# Walking through a minibinder interface with a polyketide cyclase/dehydrase

The target was a polyketide cyclase/dehydrase from Actinomycetes.

Target sequence: MASIRHEIVIDASPDHIWDVLRDVGAVHERLLPGRVTATRIEGDQRFLTFPDGHVIRELIVAIDDDARRLAYSVVEGSRPPLTHHHASFEVLARGDGTGRLIWTTDVLPHALAAEIRIRVERGAAEMKQTIEAAAGGRAAG

Starting minibinder sequence: MKVKDMSSDERWNLARDLVLEAAREYIKKEGKDDVDEEDFYEYLKEFAKKRGYPSEDVNDEFFDPIFDDMGFDDIIKFVADQVLPEYRKR

Here is the predicted structure of the unmutated complex.
Amino acid sequence: MASIRHEIVIDASPDHIWDVLRDVGAVHERLLPGRVTATRIEGDQRFLTFPDGHVIRELIVAIDDDARRLAYSVVEGSRPPLTHHHASFEVLARGDGTGRLIWTTDVLPHALAAEIRIRVERGAAEMKQTIEAAAGGRAAG
Amino acid sequence: MKVKDMSSDERWNLARDLVLEAAREYIKKEGKDDVDEEDFYEYLKEFAKKRGYPSEDVNDEFFDPIFDDMGFDDIIKFVADQVLPEYRKR
Repeated sequence: MASIRHEIVIDASPDHIWDVLRDVGAVHERLLPGRVTATRIEGDQRFLTFPDGHVIRELIVAIDDDARRLAYSVVEGSRPPLTHHHASFEVLARGDGTGRLIWTTDVLPHALAAEIRIRVERGAAEMKQTIEAAAGGRAAG
Repeated sequence: MKVKDMSSDERWNLARDLVLEAAREYIKKEGKDDVDEEDFYEYLKEFAKKRGYPSEDVNDEFFDPIFDDMGFDDIIKFVADQVLPEYRKR
């Protein structure tokens, strides 16, 4: 089975990284500003608006504070068109006060997975930059 | 079909197809992945014109969502892994 698993080190505490990720209504402010221009939550659904006005609808499947894990599915608006898109974030402590973000993404058709990996890698780098900037801009971290 | 008559999804898919197909041709012809962005953009516009999409219909802004999504350098690396022999022999 083709699964995209991408790991990145973020120079911020695991609890801070998780606080950003679990704040599911703030993607456009705290996680991916510029890439996402608006976030709307309706029950368990998250609507992400992009600069061209395109909207992706996601189902938030799990928010597990004990495991620092968020799971979601993209259920409408995929580009390219996917028939299945499920993903999760996990935040692990590194022992030096920083965190490791693991982003797992499963898609169908499998032929599109390599292309989706590019988006995942860019998104992770942007998330890292945003989270680190916010952490560095605060007093005492 | 005229680009102005396409839906947002149709335009996105066309832009994606043109970028990836043009990149495959360009990199295969050049034999390397050291690609100048401005040179590729000129190639892309000619590629699109040959496919029936002249520049007045598909300008640089038409392709921007694809490069915002995947990034120029990452698209080139992705395509090079597909078409250059040394990258496929892993």

All structures and effects described here were computed predictions, and none was measured.

## Binder helices 4 and 1

The first mutant carried D81M in binder helix 4 and was predicted to bind about as well as its parent, the starting design. Neither the aspartate nor the methionine made steady contact with the target. A backbone hydrogen bond from binder D68 to target R35 disappeared at no evident cost, and the mutation was not kept.

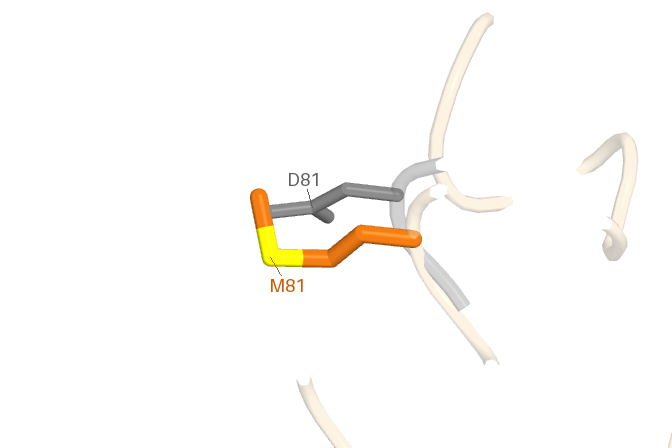
The binder's D81M site, with the old side chain gray and the new one orange; target residues, blue in close-ups, are too distant to appear here. The close-ups each come from a single predicted structure, whose polar contacts are dashed; the text follows the consensus of the predictions, so the two can differ.

Together, W12K, R16L and D68E greatly reduced predicted binding. In the parent, binder W12 lay against target R79 and P80, binder R16 touched P80 and formed a salt bridge with target E115, and D68 had its backbone bond to R35. The mutant could not be placed reliably, so its contacts were unknown. Putting a lysine beside R79 in place of a broad aromatic ring was a plausible liability, but no single mutation could be blamed. The parent stayed.

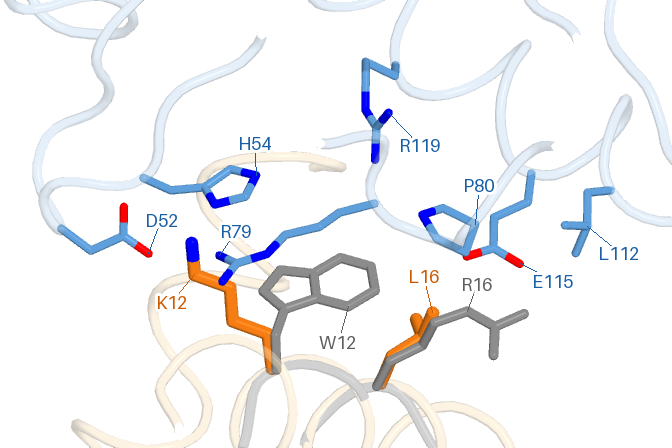
R16L and W12K laid onto the parent's pose, with target residues including R79, P80 and E115.

With S55A and F78L, the binder was expected to grip the target more tightly than the parent did. Loop position 55 had no steady contact in either form. In helix 4, F78 had rested on target A114, E115 and I118, and the smaller leucine kept A114 and I118. Binder D69 also gained a salt bridge to target R35 and a backbone hydrogen bond to target R122. Leucine may have let the helices settle together better, although this pair did not isolate its effect. Both mutations were carried forward.

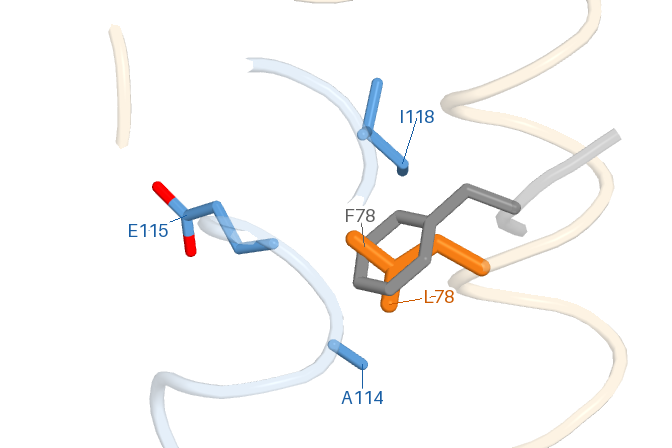
F78L beside target A114, E115 and I118.

After K29E, predicted affinity was about the same. This helix 1 position made no lasting target contact with either charge, which probably explained the indifference. The parent kept K29.

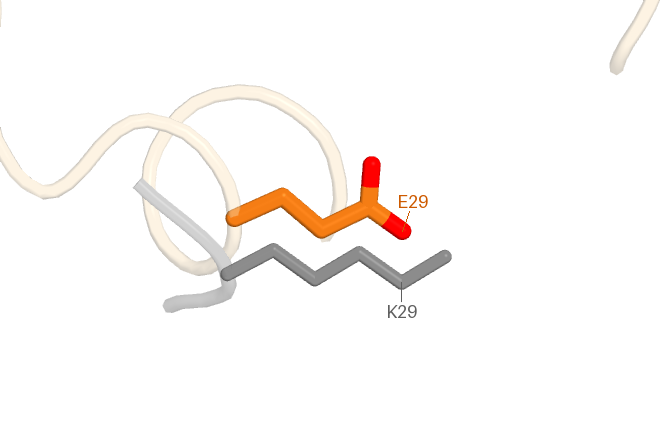
K29E, with no target residue near enough to draw.

## Around target E115 and I118

Modelled affinity following R16H, Y41K and K77R increased, and this mutant became the parent. Binder H16 hydrogen-bonded to and leaned on target E115, giving up arginine's salt bridge and its contact with P80. Binder R77 reached target I118 and formed a salt bridge with target E121, where K77 had held no steady contact. Position 41 stayed out of the interface.

The gain came despite the loss of backbone hydrogen bonds from binder S8 and D68, and of packing between binder D69 and target R119. Positions 16 and 77 were the likelier contributors, but their effects could not be separated.

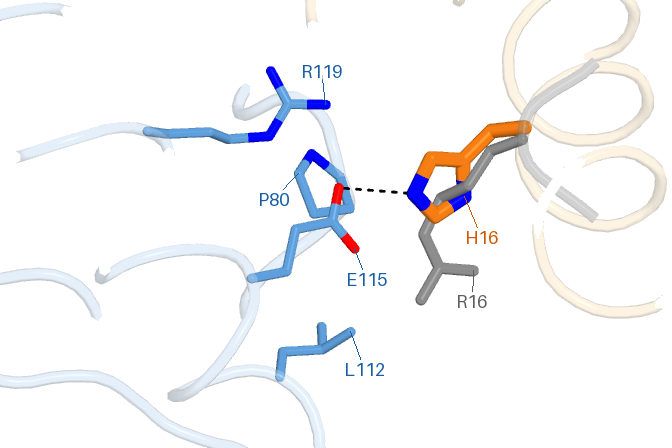
R16H with target P80, L112, E115 and R119.

Given D81M, this new parent was predicted to bind better, and the mutation was kept. Where D81 had no steady partner, M81 now lay against target I118, and binder D69 gained a backbone hydrogen bond to target R35. The same mutation had made no real difference in the starting design. Intervening changes, perhaps those at nearby binder positions 77 and 78, had apparently altered what position 81 could contribute.

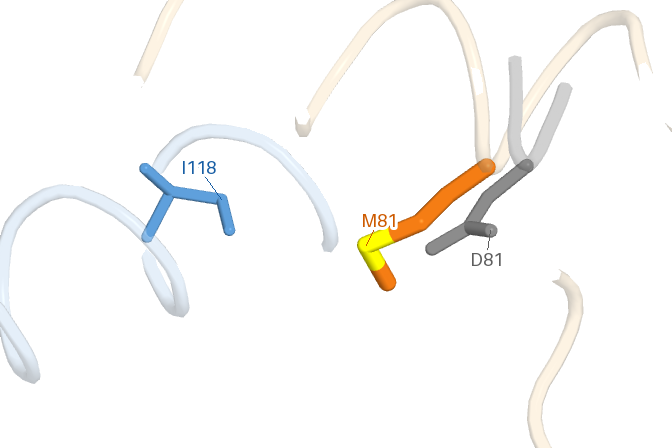
D81M next to target I118.

In this binder, L20R reduced predicted binding and was discarded. Binder L20 in helix 1 had only grazed target E115, whereas arginine formed a salt bridge with it. Meanwhile, binder D69 lost its backbone bond to R35. A salt bridge has to repay the cost of stripping water from its charges, and this one may not have covered both that and the disturbance elsewhere.

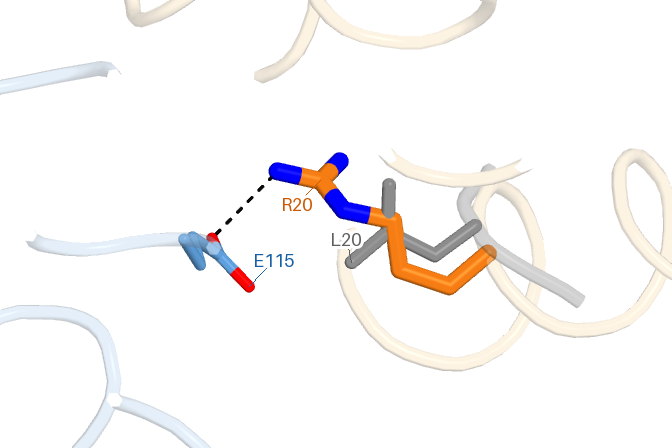
L20R next to target E115.

Once H16R, K29E and R77K were made, the modelled grip was far looser than the parent's, so none was kept. Binder K77 retained arginine's contacts with I118 and E121, and position 29 still had no steady partner. Binder R16 regained target P80 and the salt bridge to E115, but also sat close to the positive charge of target R119. That repulsion offered a reason to prefer the shorter, mostly neutral histidine, though a cost from the accompanying mutations could not be excluded.

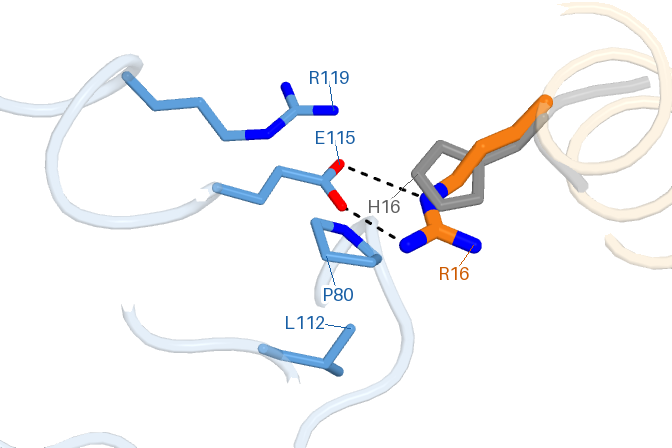
H16R with target P80, L112, E115 and R119.

## Binder helix 4 and the loop before it

After G71Y, computed affinity was higher, and the mutant became the parent. The loop glycine had only brushed target R122. Tyrosine lay against that arginine and hydrogen-bonded to target E126, a pairing that suits a flat ring tipped with a hydroxyl. Binder M70 also gained contact with target R119, while binder S8 lost its hydrogen bond to R79. The tyrosine seemed to use a surface that glycine could not reach.

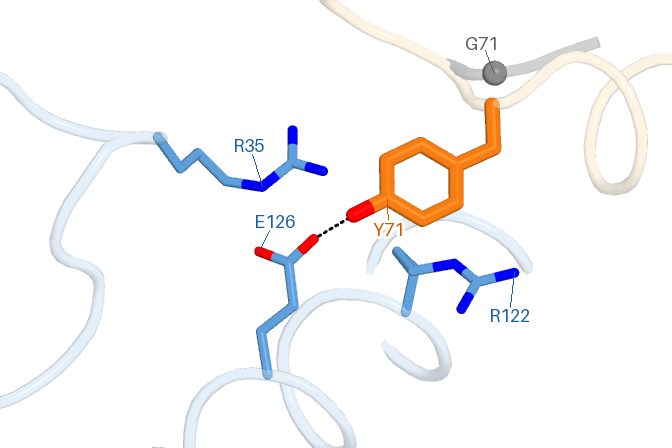
G71Y with target R35, R122 and E126.

Predicted affinity decreased following the reversion L78F, so leucine stayed. In this background both side chains touched target A114, E115 and I118, so those contacts did not explain the difference. Elsewhere, binder R77 lost its packing against I118, binder M70 gained contact there, and S8 regained its bond to R79. The larger ring may have disturbed how its neighbors shared I118. This single mutation also supported leucine as a source of the earlier gain from S55A and F78L.

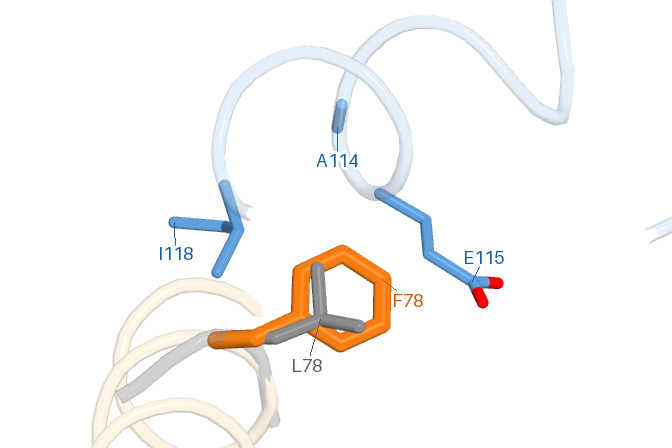
L78F beside target A114, E115 and I118.

Given D9L, D69S and D74E, the binder was predicted to bind far worse, and the parent was retained. Binder L9 still touched target R79 but could not replace aspartate's salt bridge. In helix 3, S69 offered only a hydrogen bond to target R119, where D69 had made a salt bridge to it and a backbone bond to R35. Binder E74 preserved the packing against I118 and the salt bridge to R122, while Y71 lost its bond to E126. Removing acids that faced target arginines was the likeliest cause, although neither removal was tested alone.

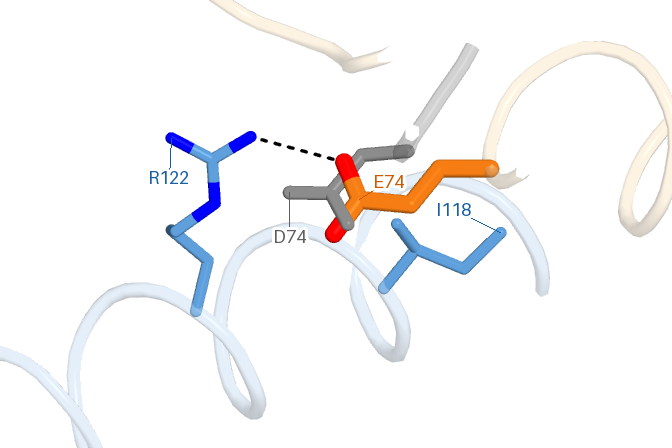
D74E with target I118 and R122.

M81N left predicted binding essentially unaltered and was not adopted. Asparagine gave up methionine's contact with target I118, so that contact appeared dispensable here. The earlier benefit of D81M may therefore have owed more to removing aspartate, in that particular background, than to adding a hydrophobic side chain.

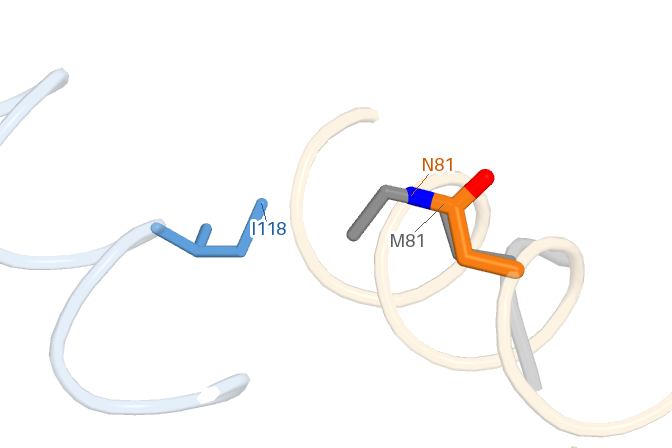
M81N near target I118.

With L20I and L78Q, the binder was expected to hold the target more loosely than the parent, and both were dropped. Binder I20, like leucine, only skimmed E115. Binder Q78 kept E115 and I118 but lost target A114, and the bond from Y71 to E126 disappeared. New contacts from binder H16 to P80 and binder Q82 to A114 did not compensate. A polar amide probably suited this largely nonpolar patch less well, though L20I may have contributed.

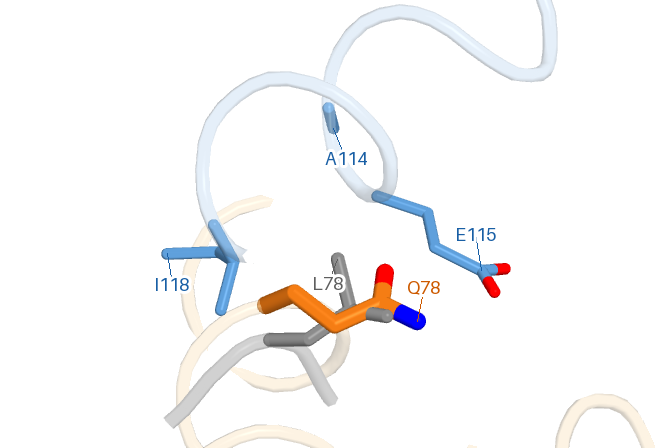
L78Q beside target A114, E115 and I118.

## Around target R119 and R122

After S8W, M70W and L78I, predicted affinity was far lower, and the parent stood. Binder W8 rested on R79, which serine had scarcely reached, and W70 kept methionine's contacts with target E115 and R119. Binder I78 lost A114, and the hydrogen bonds from D69 to R35 and from Y71 to E126 also went. The bulky tryptophans or isoleucine's branching near the backbone could have spoiled the fit, but this mutant could not distinguish them.

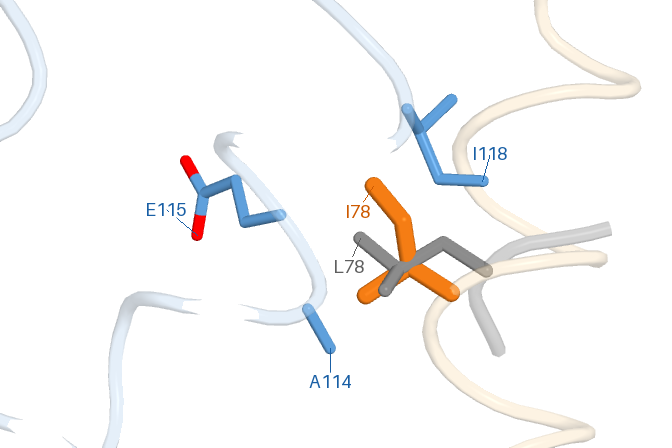
L78I beside target A114, E115 and I118.

Relative to the parent, computed affinity fell following M70K, which was not kept. Methionine had lain against target E115 and R119, whereas lysine lay against R122. Binder Y71 left R122 and E126 to touch R119 and hydrogen-bond to E115. Binder D69 lost its backbone bond to R35, although S8 regained its bond to R79. An uncharged, flexible methionine thus seemed to help hold the loop in its favored arrangement.

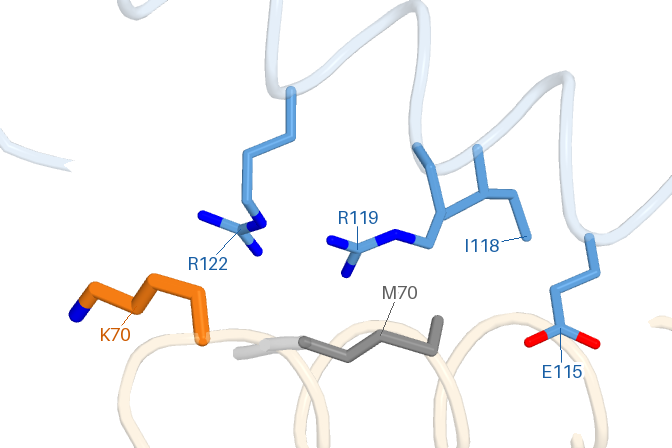
M70K with target E115, I118, R119 and R122.

Given M70N, D74V and R77M, the binder was predicted to bind far worse, and the parent was kept. Binder N70 lost methionine's packing and only grazed target R122. Binder V74 touched I118 and R119, and M77 touched I118, but the salt bridges from these positions to R122 and E121 were gone. The whole binder shifted, D69 lost its salt bridge to R119, and Y71 again moved to E115 and R119. The lost charge pairs may have helped position helix 4, though their role could not be separated from that of M70.

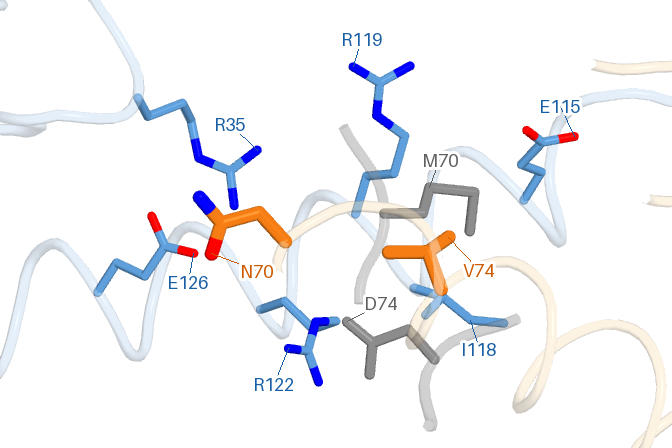
D74V and M70N with target residues including E115, I118, R119 and R122.

## The interface as a whole

The best design was the parent established by G71Y. It carried R16H, Y41K, S55A, G71Y, K77R, F78L and D81M, had a confidently modelled interface, and was predicted to bind far better than the start.

Final sequence: MKVKDMSSDERWNLAHDLVLEAAREYIKKEGKDDVDEEDFKEYLKEFAKKRGYPAEDVNDEFFDPIFDDMYFDDIIRLVAMQVLPEYRKR

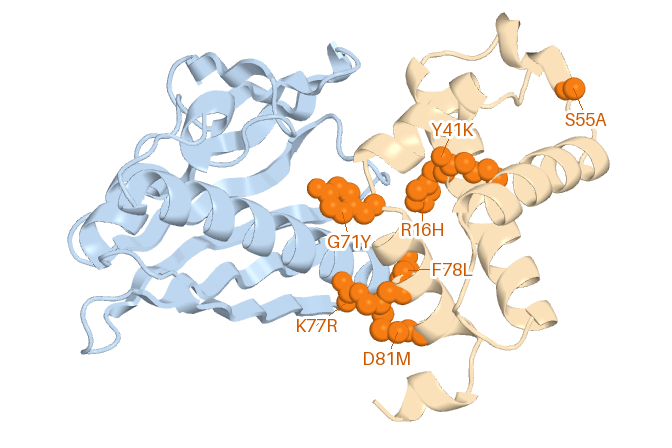
The final complex, with the target pale blue, the binder pale orange and side chains that differ from the start shown as orange spheres.

The predictions favored nonpolar packing around target A114 and I118, bordered by matched charges. Leucine suited binder position 78 better than phenylalanine, while position 81 accepted methionine or asparagine. Binder D9, D69 and D74 paired with target R79, R119 and R122 respectively, and binder R77 paired with target E121. In the binder loop, the favored residues were methionine at 70 and a tyrosine at 71 that reached target R122 and E126. In helix 1, aromatic W12 covered target R79 and P80, N13 touched target P81, and compact H16 hydrogen-bonded to target E115. Support for W12, H16 and the charge pairs came only from contacts and combined mutations.

The predictions argued against arginine at binder position 20 and lysine at 70. With less certainty about individual causes, they also disfavored removing the paired charges, bringing a positive side chain close to target R119, placing tryptophans at 8 and 70, and replacing L78 with a polar or beta-branched residue.